# Antibody mutations at the surface of a UPF0033 domain

A phenylalanine set in a helix, next to a histidine, is the most distinctive residue of this site on the target, a UPF0033 domain-containing protein from Alphaproteobacteria. The binder is an antibody Fv. All interfaces are modelled, and every effect on binding is predicted from those models rather than measured.

Target: MADETILDARGLRCPLPVIRMEAALRRLAVGKALRIMADDPVAAVDIPHFAREAGWRCDRAPGPEGVCVFLVTRDEKP

Starting antibody: VH: QVHLVQSGSELKKPGASVKVSCKASGYFSKDDLIKWVRQAPGQGLEWMGWINAEFGVSAYAQGFTGRFVFSLDTSVDTAFLEISSLKTEDTGIYYCATRPQPSSSSSSSSSRNKVVWGRGTLVTVSS VL: QSVLTQPPSASGTPGQSVNISCSGSSSEIDDYRLYWYQQLPGTAPKLLIYRGNKRQSGVPDRFSGSKSDTSASLAISGLRSEDEADYYCATLMLPPSRMLFGGGTKLTVL

Modelled complex:
């Protein structure tokens, strides 16, 4: 909710959206969320895939047409 | 809960084509990936790439960008790998794999890290 | 192209311990990206370890993973004959996300 960090990756192409997402998530406190927006179709597939493979919860959120929005939560401690 | 059932062995001559299938029982989420991995006889595992249904997007590893085509038929939850202009070095076992979502929508890490593999399809290319 | 390097073979006797190494760059040997797979003869690979040291559900605790800066290790204690298999380290490479496999280690249990 109000504790979200926003990462706007619209206009960026693979691999940049996921590179930036990973960096942001590693800095994010456990229990906090990153809201990421992407409009590259490859990145929109790769964001949830990479997050889930890395053990982070990733939920699709509503977004404008042509934009995929994900809420990625750092819900596991190291 | 999700199982991947792959088609049977194929024996082909060089220059032919083959299309192997990978049927998911227990249904994909539309944002799931089907991953493809090759294993040549006596060799290690080799990543080929993946396909996603929602966006019609495929990604291929270097070396698999030409004669290898992934496709997906969501009406029957089946992924396909088609190999054209077969060469003898294409001989190997072709596996599909996936990480199921969200029928295992638990937030536990063991649920999120479950990976399911098909049993593999042996493709033999021989004169 | 990056390479994860494993010894081609390893061996031990029942009841002993064995370690299988995996070498790569520091970005390849990363806790969040590192996996170990077991492949029993004639079967599909099976995930043993994810995130460098977490066991997949159903994997006995005699399998464990560890890492240093550029090297990872799979340890198998209390070796059994059914542990005879090929073992692969793997890393999740950046986008489009792909798995980079090591060359594999054939473990023989004598």
């Amino acid at each position: 909710m109000a504790d979200e960090t926003i990462l706007d990756a619209r206009g960026l192409r693979c691999p940049l959206p996921v590179i930036r997402m990973e960096a942001a998530l590693r800095r994010l406190a456990v229990g906090k969320a990153l809201r990421i927006m992407a409009d590259d179709p490859v990145a929109a597939v790769d964001i949830p895939h990479f997050a889930r493979e890395a053990g982070w919860r990733c939920d699709r959120a509503p977004g404008p047409e042509g934009v995929c929005v994900f809420l990625v939560t750092r819900d596991e401690k190291p | 809960q999700v199982h991947l059932v792959q088609s049977g062995s194929e024996l082909k001559k060089p220059g032919a084509s083959v299309k192997v299938s990978c049927k998911a029982s227990g249904y994909f989420s539309k944002d799931d990936l089907i991953k493809w991995v090759r294993q040549a006889p006596g060799q290690g595992l080799e990543w080929m790439g993946w396909i996603n249904a929602e966006f019609g997007v495929s990604a291929y590893a270097q070396g698999f960008t030409g004669r290898f085509v992934f496709s997906l038929d969501t009406s029957v939850d089946t992924a396909f790998l088609e190999i054209s202009s077969l060469k003898t070095e294409d001989t190997g076992i072709y596996y599909c794999a996936t990480r199921p979502q969200p029928s295992s929508s638990s937030s536990s890490s063991s649920s999120r890290n479950k990976v399911v593999w098909g049993r593999g399809t042996l493709v033999t290319v021989s004169s | 192209q990056s390479v994860l390097t494993q010894p081609p073979s390893a061996s031990g006797t029942p009841g002993q311990s064995v370690n299988i190494s995996c070498s790569g760059s520091s970005s390849e040997i990363d806790d969040y990206r590192l996996y170990w797979y077991q492949q029993l003869p004639g079967t599909a690979p099976k995930l043993l370890i994810y995130r460098g040291n977490k066991r997949q559900s159903g994997v006995p605790d005699r399998f464990s993973g560890s890492k240093s800066d550029t090297s990872a290790s799979l340890a198998i204690s209390g070796l059994r004959s059914e542990d005879e298999a090929d073992y692969y380290c793997a890393t999740l490479m950046l986008p489009p996300s792909r798995m980079l496999f090591g060359g594999g280690t054939k473990l023989t249990v004598l």

Antibody residues carry H: or L: for the heavy or light chain and are numbered sequentially along each; target residues have no prefix. Each mutant is built on and compared with the working design, the best so far.

## H:N52->K + L:S97->N

Initially, H:N52 rests against V45 and L:S97 hydrogen-bonds to D46. With lysine and asparagine in their places, predicted affinity falls. H:K52 lies near R60 and L:N97 only grazes H49, so charge repulsion and lost hydrogen bonds may both contribute.

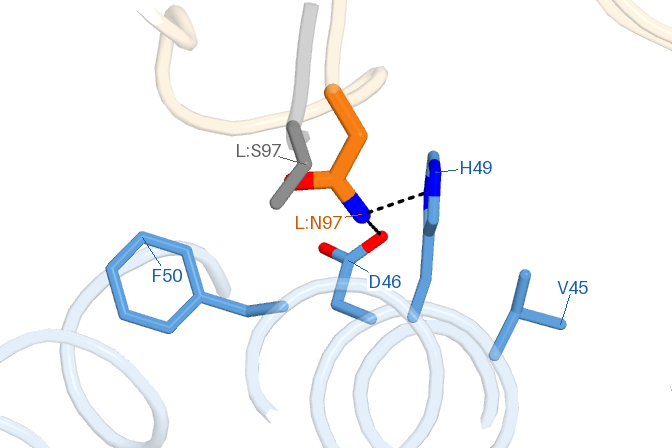
L:S97->N, with the old side chain gray, the new one orange and target residues V45, D46, H49 and F50 blue. Throughout, dashed lines are the polar contacts of just the one model drawn; the description keeps to bonds found in a majority of the models.

## L:Y32->S + L:R51->F

L:Y32 contacts R26 and W56 and hydrogen-bonds to R74, while L:R51 pairs with E76. Replacing them is computed to be unfavorable. Serine touches A54 and phenylalanine lies along E53 to G55, apparently too little compensation for the polar interactions lost.

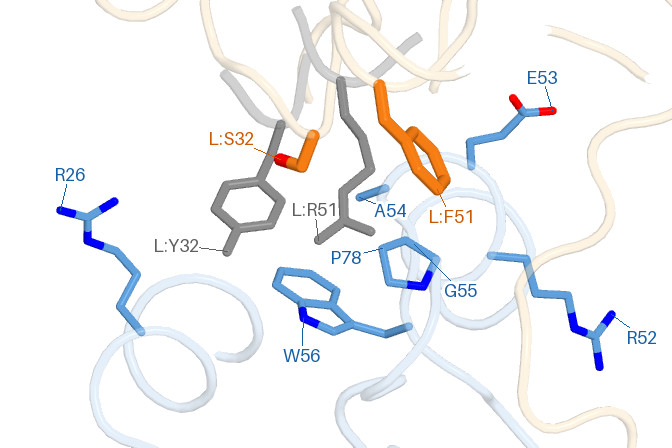
L:Y32->S + L:R51->F near R26 and the stretch from R52 to W56.

## H:N52->H + L:P96->R

H:N52 touches V45, whereas L:P96 only skims C14, V42 and D46. Predicted affinity rises, and this mutant becomes the working design. In a shifted pose, L:R96 meets V42 and makes a backbone hydrogen bond to D46, H:H52 scarcely reaches V45, and H:D31 gains P48 and a salt bridge to R60. These gains plausibly outweigh lost H:F55 packing, though neither mutation can be credited alone.

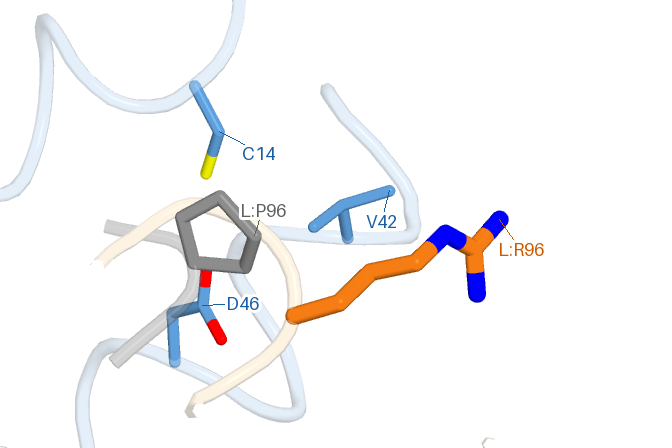
L:P96->R beside C14, V42 and D46.

## H:R99->Q + L:Y32->Q

H:R99 hydrogen-bonds to the backbone of R52 and E53, and L:Y32 now lies against E22, L25, R26 and W56. With two glutamines, predicted affinity falls sharply. H:Q99 loses the E53 bond and L:Q32 retains only W56, suggesting a cost for shedding contacts without replacement.

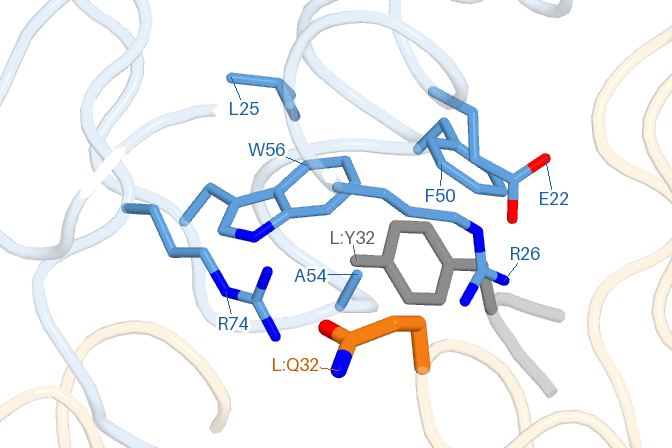
L:Y32->Q among E22, L25, R26 and W56.

## L:Y50->F + L:P95->S

The framework residue L:Y50 covers A54 and G55, and L:P95 touches C14. This pair of mutations is computed to be unfavorable. Phenylalanine preserves the ring's contacts but serine merely brushes the target, so lost proline packing or rigidity is a possible cause.

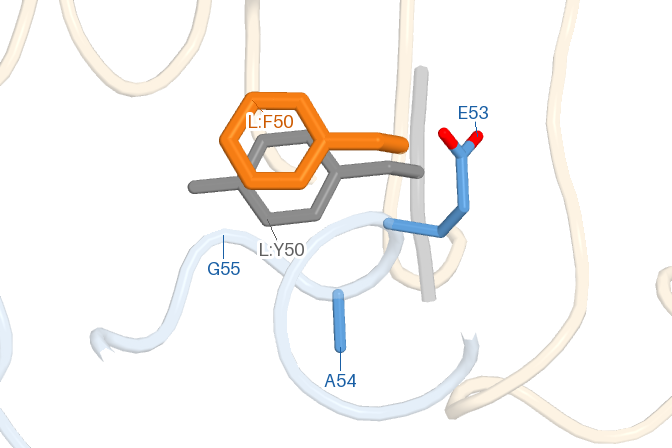
L:Y50->F alongside E53, A54 and G55.

## H:P102->Q + L:D31->Q

The backbone of H:P102 hydrogen-bonds to R57, and L:D31 forms a salt bridge with R26. Predicted affinity falls when both become glutamine. The backbone bond survives but L:Q31 has no stable partner, which points toward the missing charge pair.

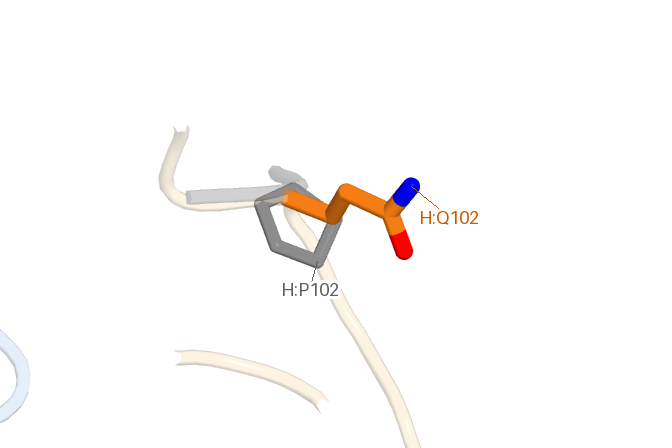
H:P102->Q, with no target residue near enough to draw.

## L:D31->G + L:S97->G

L:D31 pairs with R26, while L:S97 hydrogen-bonds to D46 and H49. The double glycine mutant is computed to be unfavorable. Those interactions disappear, and glycine's flexibility may also make the loops costlier to order.

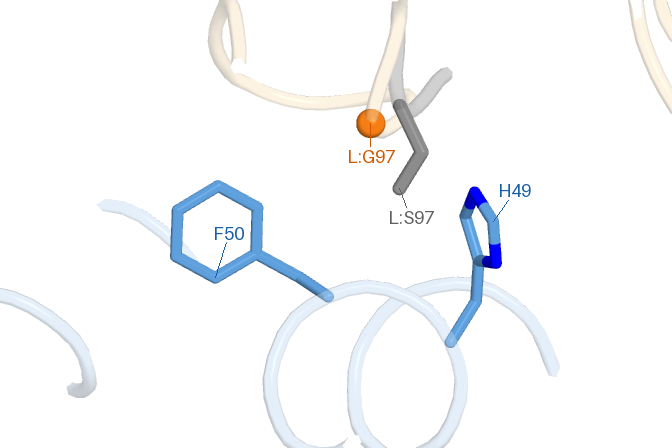
L:S97->G near H49 and F50, with the old binder superimposed on the new pose.

## H:S110->P + L:D30->E

H:S110 has no lasting target contact, and L:D30 bridges to R26 close to the like-charged E22. Here predicted affinity falls steeply. The complex cannot be modelled reliably, so contacts offer no explanation.

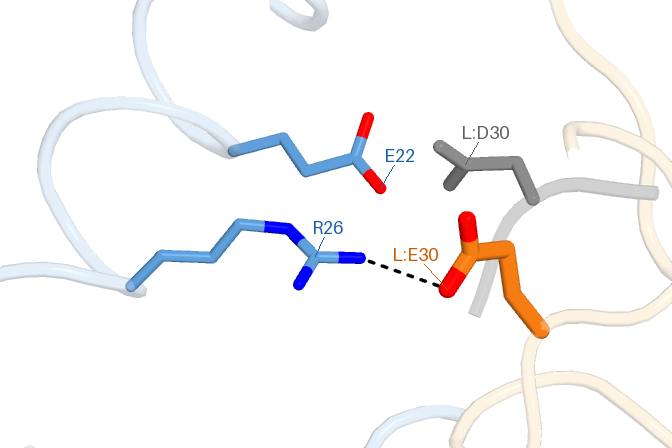
L:D30->E with E22 and R26.

## H:L33->T + H:R99->T

H:L33 sits against V45 and H49, and H:R99 against R52 and E53. Two threonines leave predicted affinity about level, and the working design stands. As the pose shifts, H:T33 hydrogen-bonds to H49 and H:T99 to E53, perhaps balancing losses such as the salt bridge from H:E54 to R60.

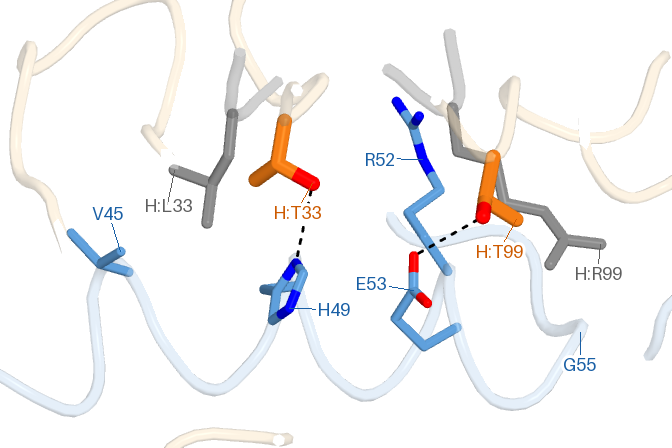
H:L33->T + H:R99->T facing V45, H49, R52 and E53.

## H:S104->D + L:Y32->D

H:S104 makes a backbone hydrogen bond to R57, and L:Y32 spans E22, L25, R26 and W56. The aspartates are computed to be roughly neutral and are not retained. The backbone bond persists, while a salt bridge from L:D32 to R26 may offset lost packing and the nearness of E22.

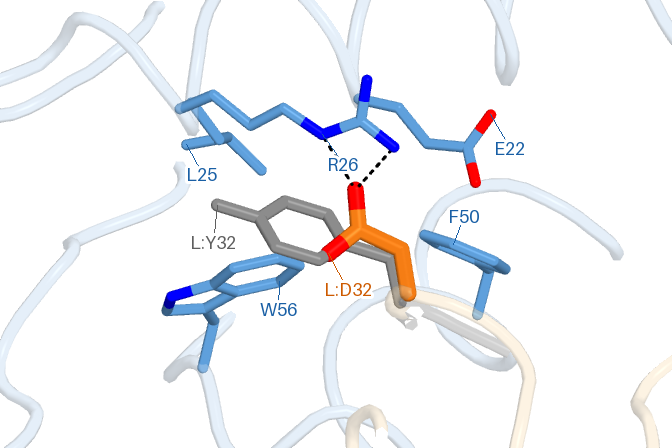
L:Y32->D beside E22, L25, R26 and W56.

## H:R99->E + L:D30->N

H:R99 engages the backbone of R52 and E53, and L:D30 pairs with R26. Reversing one charge and removing the other is computed to be strongly unfavorable. The antibody shifts, leaving H:E99 grazing H49, L:N30 without a steady partner and H:K35 unpaired from E53. A carboxylate cannot donate arginine's hydrogen bonds and probably suits the acidic E53 poorly.

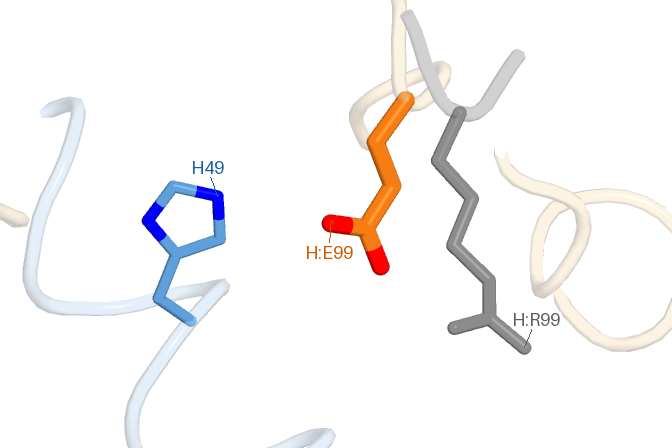
H:R99->E near H49, with the old binder overlaid on the new pose.

## H:Q101->R + L:R33->W

H:Q101 hydrogen-bonds to R52, D59 and the C58 backbone; L:R33 pairs with E22 and touches F50. Predicted affinity falls a long way with the bulkier replacements. No dependable pose emerges, so disruption of these polar contacts is only a conjecture.

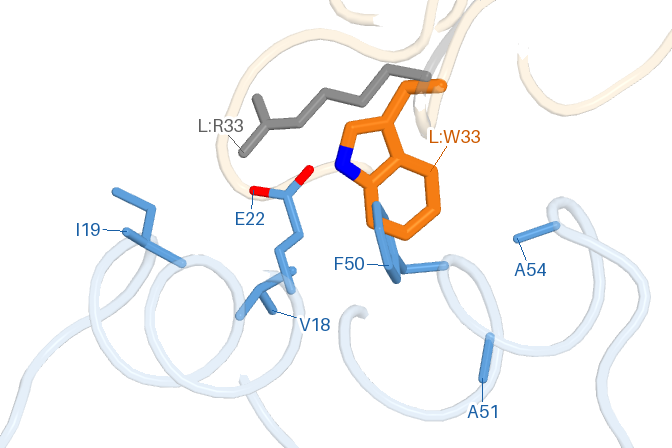
L:R33->W, placed on the earlier design's pose, near V18, I19, E22 and F50.

## H:L33->S + H:F55->K

H:L33 contacts V45 and H49, while H:F55 hardly reaches R60. The mutations are computed to be favorable, and both enter the working design. H:S33 hydrogen-bonds to H49, H:K55 lies against V45 despite the nearby positive R60, and H:W50 gains contact with D46. A small hydroxyl side chain seems to suit H49, but threonine made that bond without net gain, so the accompanying mutation may matter too.

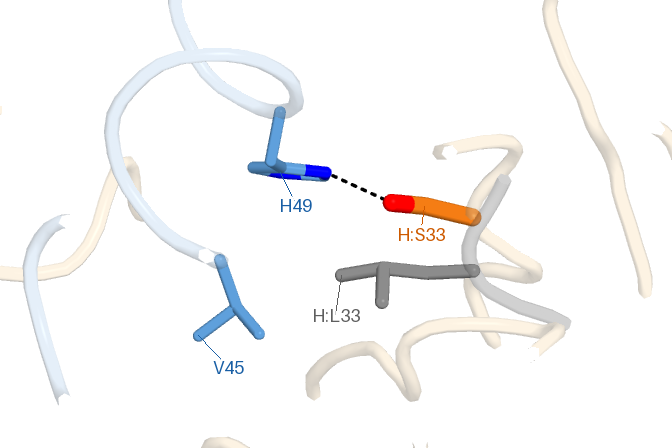
H:L33->S next to V45 and H49.

## H:S104->R + L:L94->P

H:S104 now only brushes R57, whereas L:L94 nestles against V18, I19 and F50. Predicted affinity falls markedly. In the altered pose, arginine finds no steady partner and proline keeps only F50, probably lacking the reach to cover this hydrophobic patch.

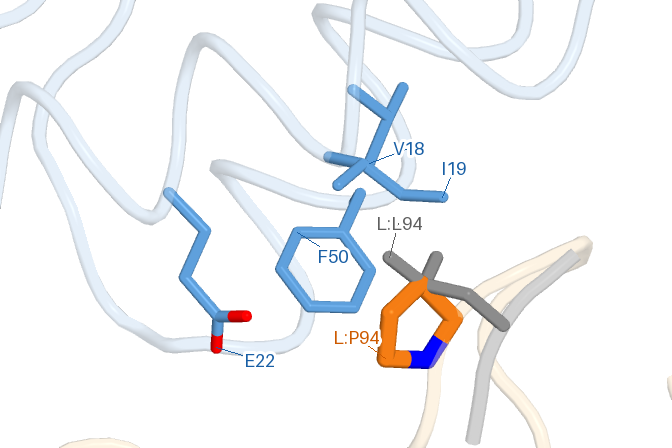
L:L94->P with V18, I19, E22 and F50.

## L:K54->L + L:L94->P

The same leucine on V18, I19 and F50 is replaced, this time together with L:K54, which skims E76. The result is computed to be highly unfavorable. L:L54 makes no lasting contact, L:P94 loses V18, and L:R51 parts from E76. Incomplete coverage of the patch is again a likely contributor.

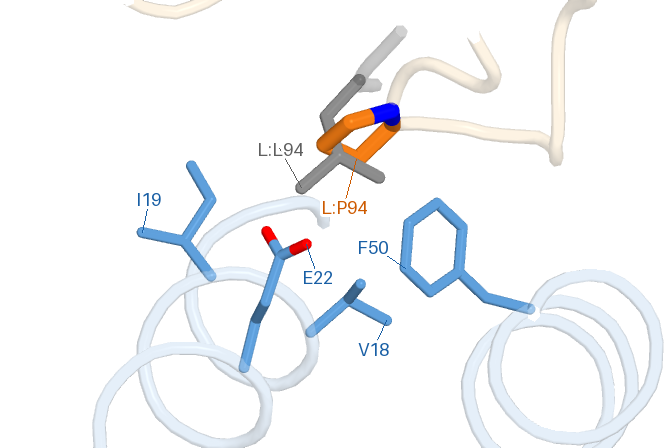
L:L94->P beside V18, I19, E22 and F50.

## H:S29->D + L:L94->P

H:S29 lies at the edge of R52, and L:L94 covers its three hydrophobic partners. Predicted affinity again falls heavily. H:D29 gains a salt bridge to R52, yet proline still misses V18. Three large losses with different companions implicate L:L94->P, although it is never tested alone.

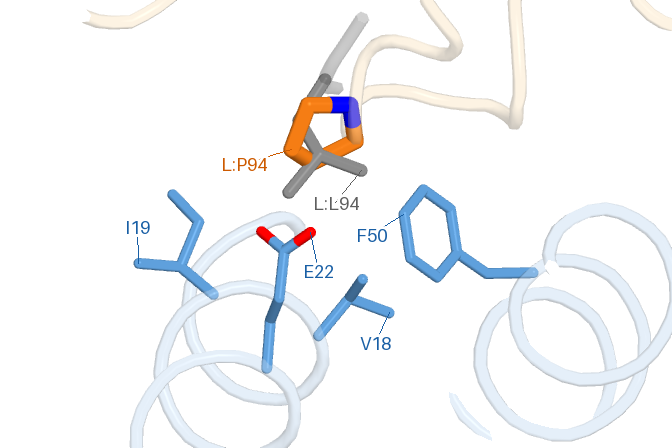
L:L94->P facing V18, I19, E22 and F50.

## H:S103->G + L:D30->I

H:S103 hydrogen-bonds through its backbone to R57, and L:D30 pairs with R26. Changing both is computed to be unfavorable. The pose moves, glycine releases R57 and isoleucine only grazes R26; either loss could be responsible.

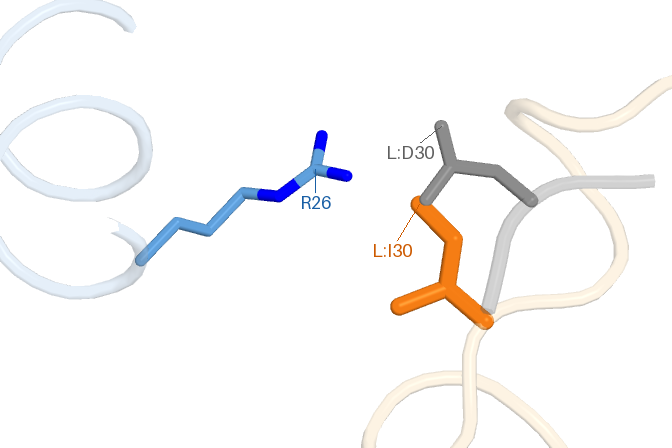
L:D30->I near R26.

## H:R112->Y + L:L94->S

H:R112 makes glancing contact with D75, while L:L94 rests on V18, I19 and F50. Predicted affinity falls sharply. In a shifted pose, tyrosine skims R57 and serine hydrogen-bonds to E22, seemingly a poor exchange for buried hydrophobic surface.

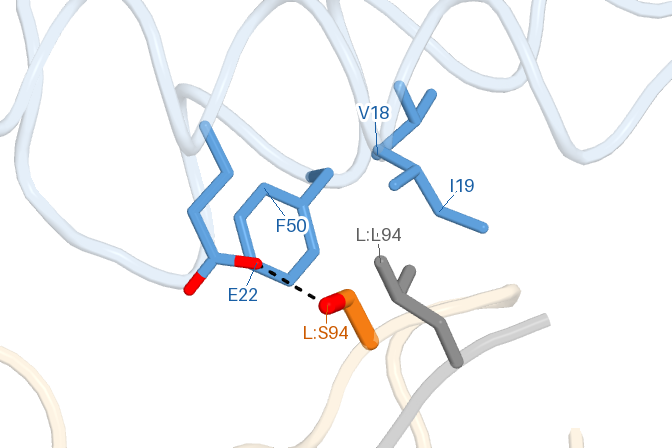
L:L94->S among V18, I19, E22 and F50.

## H:L33->S + H:N52->H + H:F55->K + L:P96->R

The best design overall carries these four mutations. Its interface is modelled with confidence, and its predicted affinity is far above that of the starting antibody.

Final antibody: VH: QVHLVQSGSELKKPGASVKVSCKASGYFSKDDSIKWVRQAPGQGLEWMGWIHAEKGVSAYAQGFTGRFVFSLDTSVDTAFLEISSLKTEDTGIYYCATRPQPSSSSSSSSSRNKVVWGRGTLVTVSS VL: QSVLTQPPSASGTPGQSVNISCSGSSSEIDDYRLYWYQQLPGTAPKLLIYRGNKRQSGVPDRFSGSKSDTSASLAISGLRSEDEADYYCATLMLPRSRMLFGGGTKLTVL

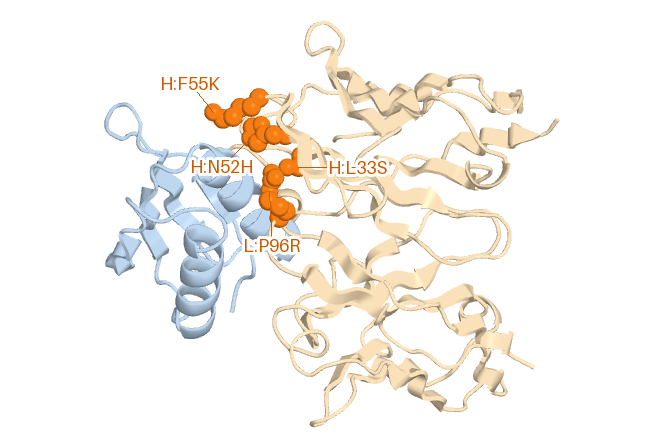
The whole final complex, with the target pale blue, the binder pale orange and side chains that differ from the start as orange spheres.

Against this target, the predictions favor hydrophobic cover combined with matched polar contacts. Leucine at L:94 suits V18, I19 and F50, while H:W50, H:H52, H:K55 and H:V57 gather around V45. A small hydroxyl side chain at H:33 complements H49, and arginine at L:96 ultimately forms a salt bridge with D46, though each is supported only as part of a pair of mutations.

The models also favor acidic L:D30 opposite R26, and H:D31, H:D32 and H:E54 toward R52 and R60. Basic L:R33, H:K35 and L:R51 meet E22, E53 and E76, respectively. H:Q101 and the backbone that follows it engage the strand from R57 to D59, and H:99 appears to need a hydrogen-bond donor that reaches E53.

The predictions argue against proline or serine at L:94, an acid at H:99, and replacing L:D30 or L:S97. A new salt bridge or hydrogen bond is not expected to make up for uncovering the hydrophobic patch around F50.